# Designing a minibinder against a Knr4/Smi1-like protein

The binder covers a surface of loops and short stretches of strand, where exposed hydrophobic side chains lie among lysines and acidic residues. This surface belongs to a Knr4/Smi1-like domain-containing protein from Campylobacterales, and the 85-residue binder meets it with two helices and a loop.

Target sequence: MKWILKKTNIGENEFEEIENKLDVNFPSSFKKVVIENNGASPEKMLFDTKNTKERVAEYLLSFSKKDKDNILDVYSYIKNRFNNKLIPIMKDPFGNYICFDFSKKDEQELYFWNHENDSIEYIAKTFSQFLDSLYE

Starting binder: MSELADEYLKKEEEKYVKKLARILIKEIAKLKENGLENFPVDEFIEGFVEYQREFGPAPHLRYEDFLKYIKEEDPELWEKVKKKR

A model of the two together, with the target as the first chain:
Amino acid sequence: MKWILKKTNIGENEFEEIENKLDVNFPSSFKKVVIENNGASPEKMLFDTKNTKERVAEYLLSFSKKDKDNILDVYSYIKNRFNNKLIPIMKDPFGNYICFDFSKKDEQELYFWNHENDSIEYIAKTFSQFLDSLYE
Amino acid sequence: MSELADEYLKKEEEKYVKKLARILIKEIAKLKENGLENFPVDEFIEGFVEYQREFGPAPHLRYEDFLKYIKEEDPELWEKVKKKR
């Protein structure tokens, strides 16, 4: 997967600081992508869910507080909109988020959260499978 | 050296912005199909551009430059919005 237009560079220390603040451990495949491509956009942006075709994965939320649309600020704005421990990790162009669900200890499935009606829709079992599903 | 890096970033931003234009055109068409004919399309496009500049990975995006991509993808939409400027 090619990533474009990355934001502030981060390292493992910055990533782990965010994990501690959110009280989660992200999958290693996601950590690697973020460290190499913080805040970047995937070149292939489209994915389908059961109910909707051509949803958009626009960009990773940044793990740096220097960036305006960073993961900590976004989570603070939306955490009270849902009961599960959903951590937003990517945004679409219309105010919705792709989230990891950390409600289960050993499963980090991905869900789409729609900000207009708070609906939550399954995307994929793993981040790697999600990225493999992206198309032009 | 930094000039080459800046030129590379602008080329990557341009590719991304072209994709955003196609995505936005589809969204506008969907909104119109749902009965929003008095929808202020020019204001919607302008807000989208400002959002991408402020929060998205397109910090150099200008409204006039975005309209060039609209013209390429949907000339009829471009004709409607250019006259309001």

All structures and outcomes here come from computation, with no assay behind them. Each round changes the binder and compares it with the parent sequence, the best design up to that point.

## Round 1: isoleucine in place of Glu13, alanine in place of Phe48

This pair is flagged for a predicted affinity loss. Ile13 gains packing on the target's Leu5, but Ala48 cannot reach the target's Pro93 and Phe94, where the phenylalanine rests. Losing that hydrophobic cover is the likelier cause, though neither swap is tested alone.

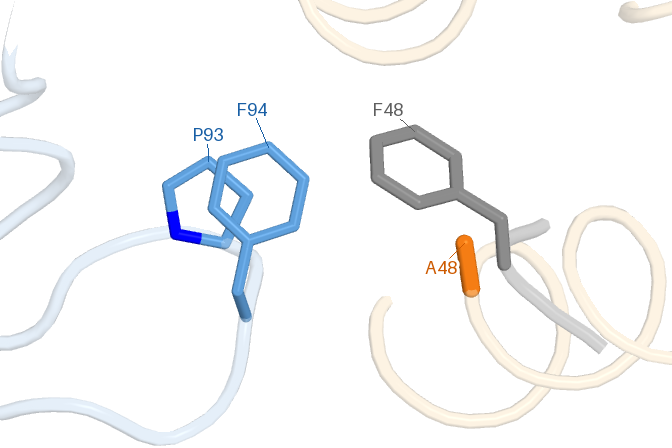
Alanine in place of Phe48 near the target's Pro93 and Phe94, with the old side chain gray, the new one orange and target residues blue. Throughout, dashed lines are the polar contacts of just the one model drawn; the text goes by what most predictions agree on, which may be fewer bonds.

## Round 2: asparagine in place of Tyr16, tyrosine in place of Leu20

The variant is annotated as affinity-lowering in the prediction. Tyr16 lies against the target's Ile4, Leu5, Ser41 and Met45 and hydrogen-bonds to its Glu58, whereas Asn16 makes no lasting contact. Tyr20 picks up Met45, apparently too little to compensate.

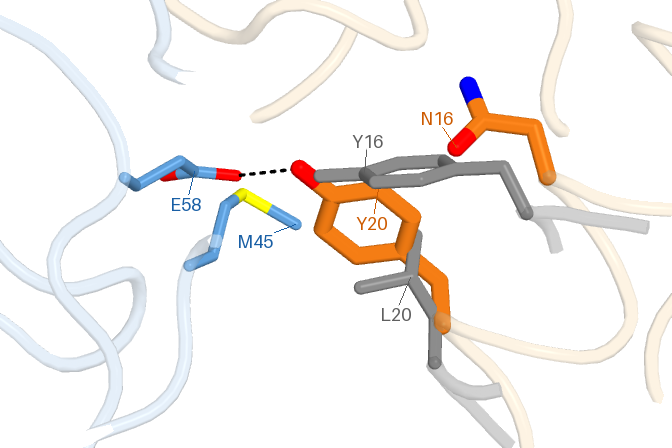
Asparagine in place of Tyr16 and tyrosine in place of Leu20 near the target's Met45 and Glu58, with the old binder overlaid on the new pose.

## Round 3: valine in place of Glu54

Variant and parent sequence are predicted to bind about equally. The binder's Glu54 forms a salt bridge with the target's Lys68, which valine only grazes, so that bridge seems to contribute little.

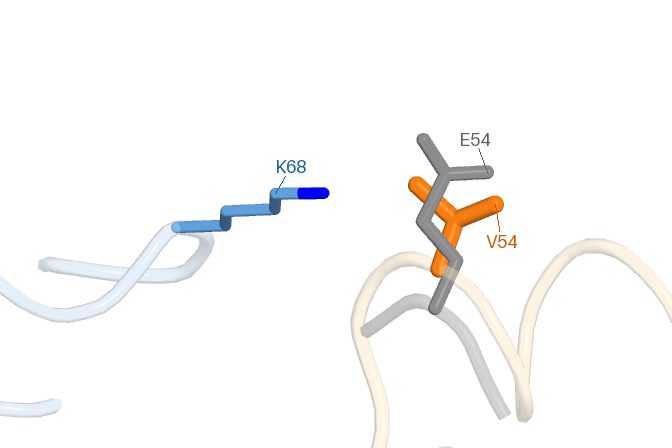
Valine in place of the binder's Glu54, beside the target's Lys68.

## Round 4: aspartate in place of Glu12

If we introduce Asp12, we expect steady binding. The shorter acid trades a salt bridge to the target's Lys2 and packing on Leu5 for contact with Ile4. The parent sequence is still the starting binder.

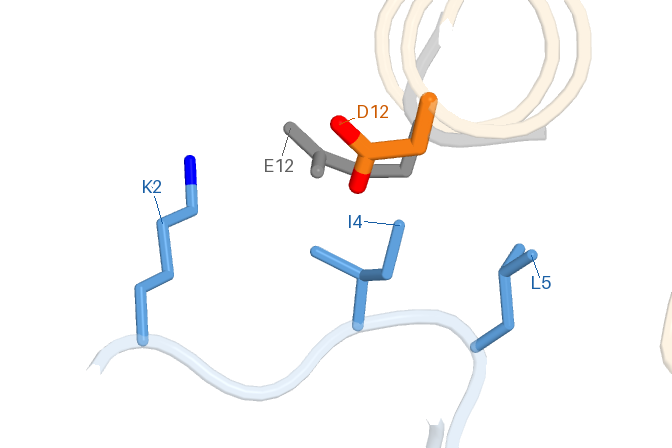
Aspartate in place of Glu12, with the target's Lys2, Ile4 and Leu5.

## Round 5: glutamate in place of Gln52

This swap is flagged for a predicted affinity gain. Gln52 hydrogen-bonds to the target's Glu58, while Glu52 puts a like charge beside it. That would normally repel, so the contacts do not explain the gain. Glu52 joins the parent sequence.

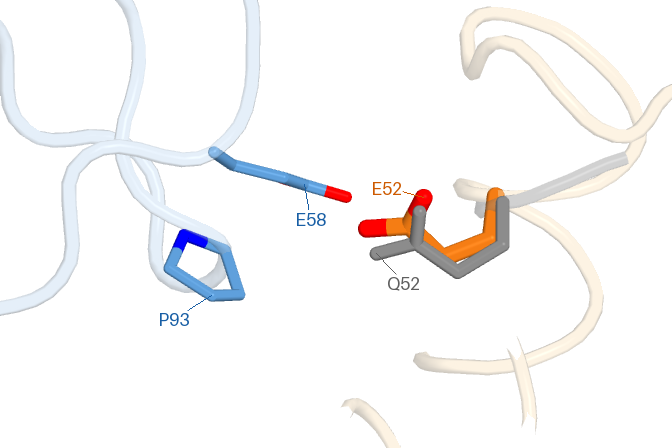
Glutamate in place of Gln52, near the target's Glu58 and Pro93.

## Round 6: asparagine in place of Glu52, tyrosine in place of Pro57

The variant is annotated as strongly affinity-lowering in the prediction. Asn52 hardly reaches the target. Tyr57 keeps the proline's contacts with the target's Leu5 and Tyr59 and adds others, including hydrogen bonds to the backbone of Gly39 and Ala40. Meanwhile the binder's Tyr16 loses Ser41 and Met45. The bulky ring may disturb the neighboring fit, but losing Glu52 could also matter.

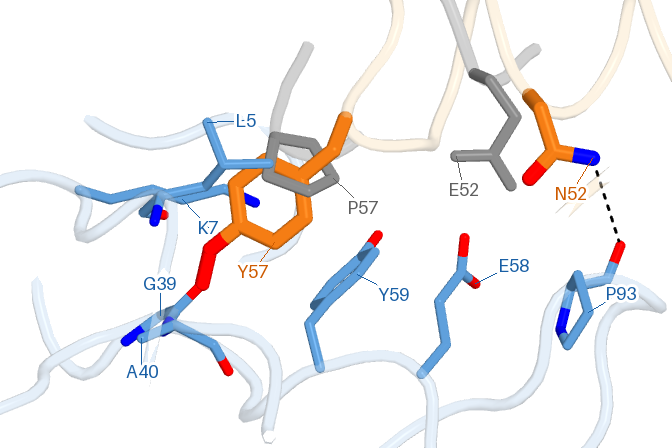
Tyrosine in place of Pro57 and asparagine in place of Glu52, with target residues including Leu5, Gly39, Ala40 and Glu58.

## Round 7: lysine in place of Ile23, isoleucine in place of Phe66

Against the parent sequence, this variant is predicted to bind far more weakly. Lys23 keeps the isoleucine's contacts with the target's Val56 and Phe94 and adds a salt bridge to the target's Glu54. However, the pose shifts, and the binder's Tyr16 and Pro57 both leave Leu5. Position 66 has no stable target contact either way, so any effect there may act through the binder's fold.

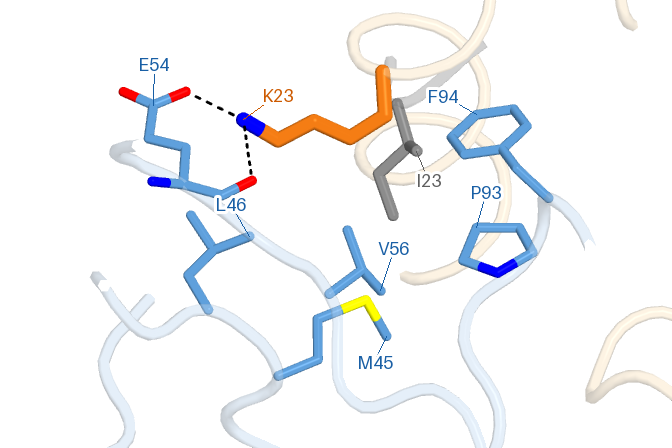
Lysine in place of Ile23, with target residues including Glu54, Val56 and Phe94.

## Round 8: glutamate in place of Ile23, phenylalanine in place of Glu27

With these swaps, we expect little change in binding. Glu23 keeps the target's Val56 but loses Phe94, on which Phe27 rests as Glu27 does. Position 23 seems not to require a hydrophobic residue, unless the two effects cancel.

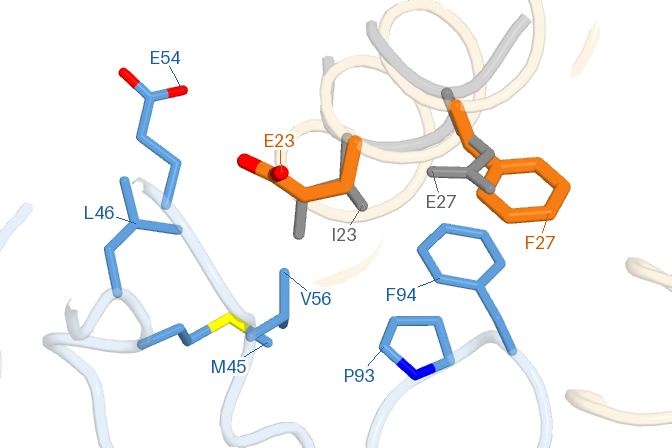
Glutamate in place of Ile23 and phenylalanine in place of Glu27, with target residues including Val56 and Phe94.

## Round 9: isoleucine in place of Lys15

This swap is flagged as probably neutral for predicted affinity. It removes a positive charge near the target's Lys2, but isoleucine only brushes Ile4 and Glu43, suggesting a peripheral position.

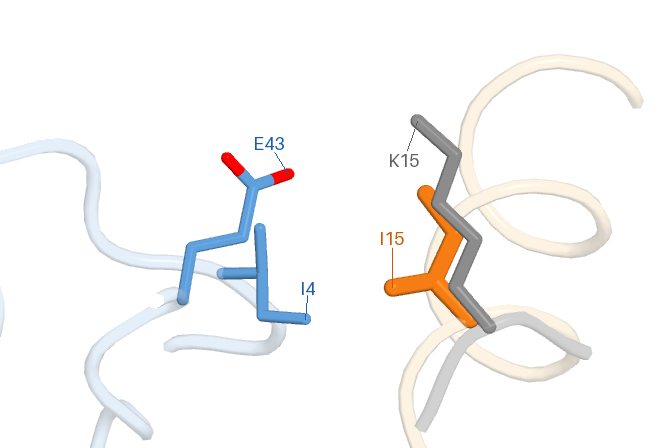
Isoleucine in place of Lys15, near the target's Ile4 and Glu43.

## Round 10: tyrosine in place of Lys19

The variant is annotated as affinity-lowering in the prediction. Both residues lie on the target's Met45, but only lysine hydrogen-bonds to the backbone of Glu43. Its flexible, amine-tipped chain probably suits this spot because it can do both.

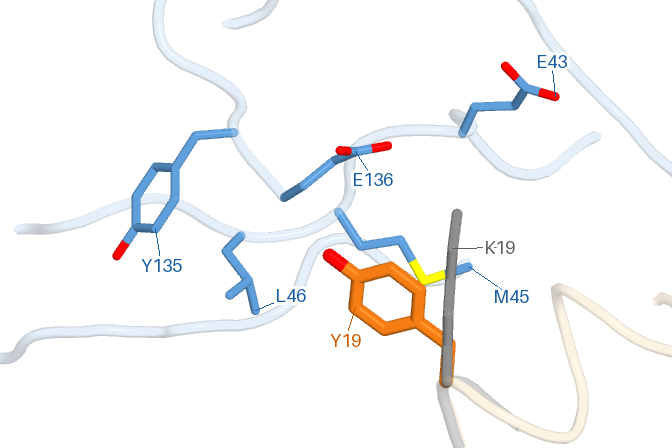
Tyrosine in place of Lys19, with target residues including Glu43 and Met45.

## Round 11: aspartate in place of Glu27, asparagine in place of Phe55

Compared with the parent sequence, the variant is predicted to bind more weakly. Asp27 still touches the target's Phe94. Asn55 gives up the ring's packing on the target's Lys68 and Asp69, and its backbone hydrogen bond moves from Lys7 to Tyr59. The missing ring is the more plausible cause.

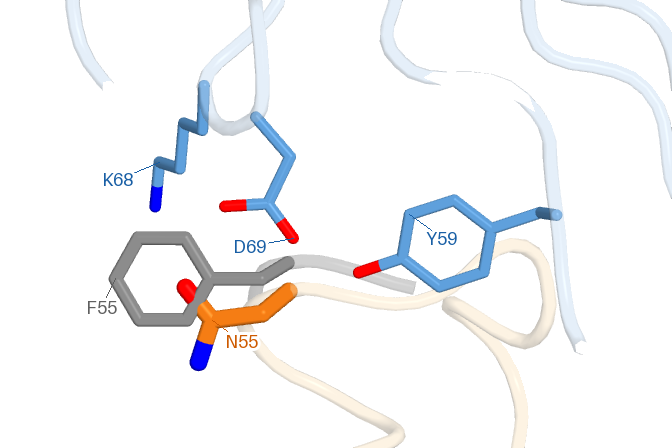
Asparagine in place of Phe55, with the target's Tyr59, Lys68 and Asp69.

## Round 12: tyrosine in place of Phe55

If we introduce Tyr55, we expect binding to hold steady. It preserves the contacts with the target's Lys7, Lys68 and Asp69, so either ring appears to serve. The parent sequence keeps Phe55.

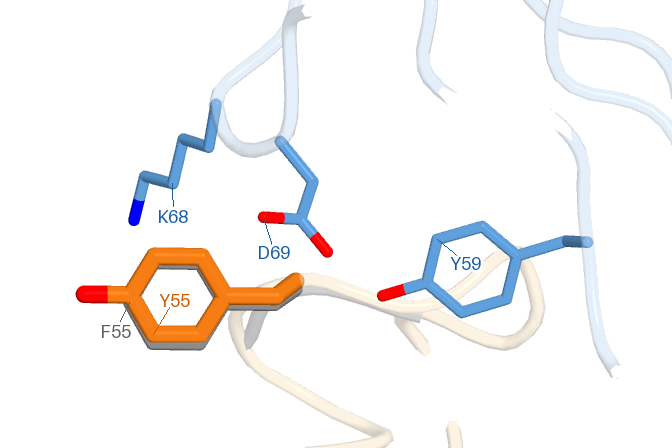
Tyrosine in place of Phe55, with the target's Tyr59, Lys68 and Asp69.

## Round 13: tyrosine in place of Lys26, tyrosine in place of Glu27

This pair is flagged for a predicted affinity loss. Tyr26 cannot replace the lysine's salt bridge to the target's Glu54, while Tyr27 stays on Phe94. Since round 8 tolerates a ring at position 27, the lost bridge is the main suspect.

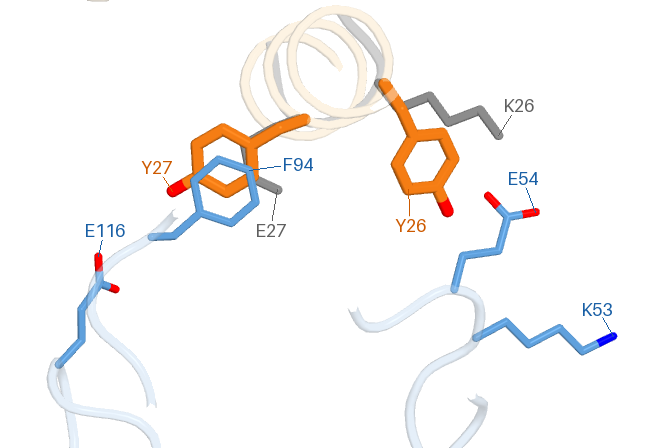
Tyrosines in place of Lys26 and Glu27, with target residues including Glu54 and Phe94.

## Round 14: histidine in place of Tyr16

The variant is annotated as affinity-enhancing in the prediction. Histidine gives up the target's Ser41 but keeps Leu5, Met45 and the hydrogen bond to Glu58. The binder's Leu20 and Pro57 now also lie against Glu58, so the smaller ring may let its neighbors settle closer. His16 is carried forward.

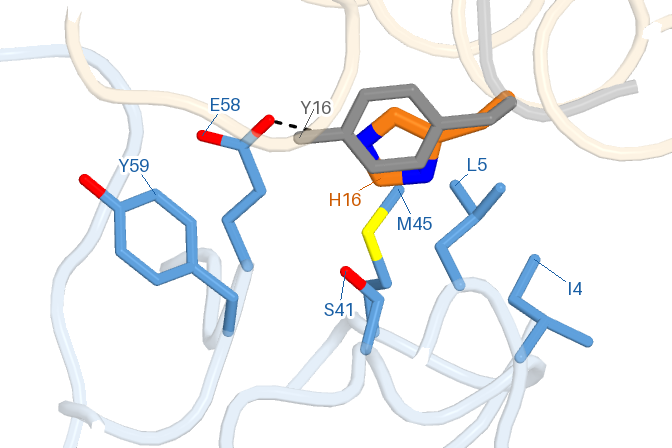
Histidine in place of Tyr16, with target residues including Leu5, Met45 and Glu58.

## Round 15: glutamate in place of Lys19, phenylalanine in place of Pro57

Next to the parent sequence, this variant is predicted to bind far more weakly. Glu19 keeps the target's Met45 but loses the backbone hydrogen bond to Glu43. Phe57 reaches the target's Lys7 and Ser41 while leaving Glu58. Both changes echo earlier losses, and their shares cannot be separated.

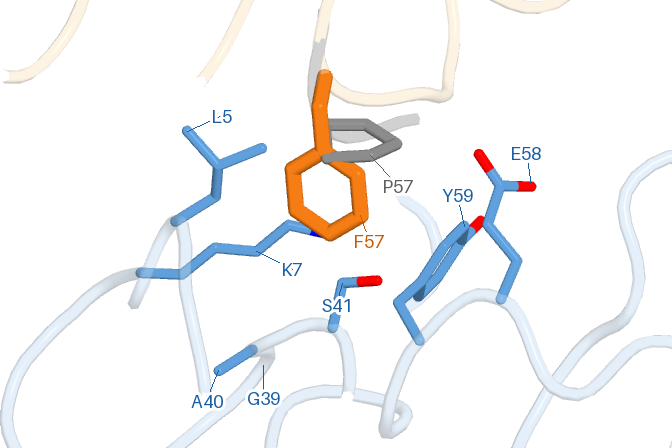
Phenylalanine in place of Pro57, with target residues including Leu5, Lys7, Ser41 and Tyr59.

## Round 16: glutamine in place of Glu12, proline in place of Ile23

With these swaps, we expect tighter binding. Position 12 moves from the target's Ile4 to Leu5, and Pro23 keeps Val56 while releasing Phe94. The binder's Leu20 gains Met45 and Tyr51 gains packing on Asp69, though Phe48 leaves Phe94. Proline can bend a helix and may reseat this one, but neither swap can be credited alone. Both are kept.

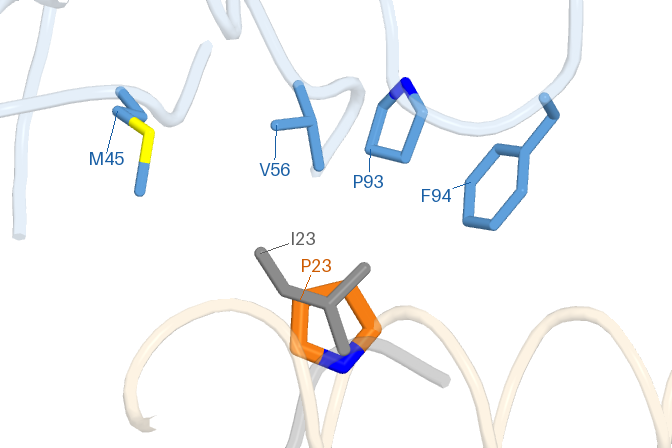
Proline in place of Ile23, with the target's Met45, Val56, Pro93 and Phe94.

## The resulting design

The best design comes from round 16 and carries Gln12, His16, Pro23 and Glu52. It is predicted to bind far better than the starting binder, with a confidently modelled interface.

Final binder: MSELADEYLKKQEEKHVKKLARPLIKEIAKLKENGLENFPVDEFIEGFVEYEREFGPAPHLRYEDFLKYIKEEDPELWEKVKKKR

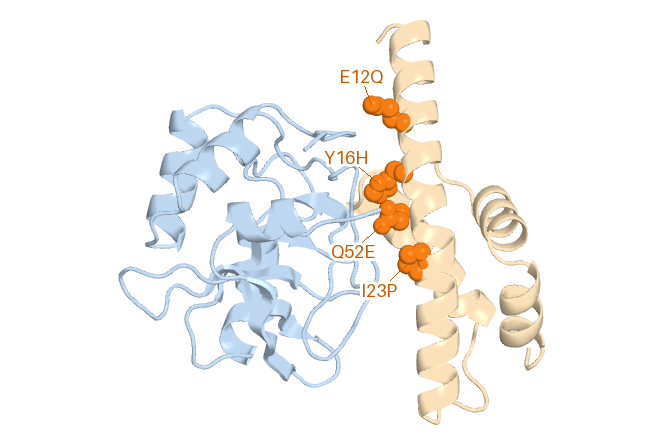
The final complex, with the target pale blue, the binder pale orange and side chains changed from the start as orange spheres.

## What this target wants from a binder

On the binder's first helix, the predictions favor a ring at position 16, preferably histidine, that covers the target's Leu5 and Met45 and hydrogen-bonds to Glu58. They favor lysine at 19 for the target's Glu43 backbone and, less certainly, at 26 for the target's Glu54. Gln12 and Pro23 are supported only as a pair.

On the second helix, they favor aromatic residues at 48, over the target's Pro93, and at 55, against its Lys68 and Asp69, although the losses at both positions come from paired swaps. Glutamate is preferred at 52 for reasons the contacts leave open. Binder positions 15 and 54 look tolerant.

The predictions argue against replacing interface rings with alanine or asparagine, and against a large aromatic in place of Pro57. Both variants with such a ring fare much worse, each alongside another swap, even though the ring touches more of the target.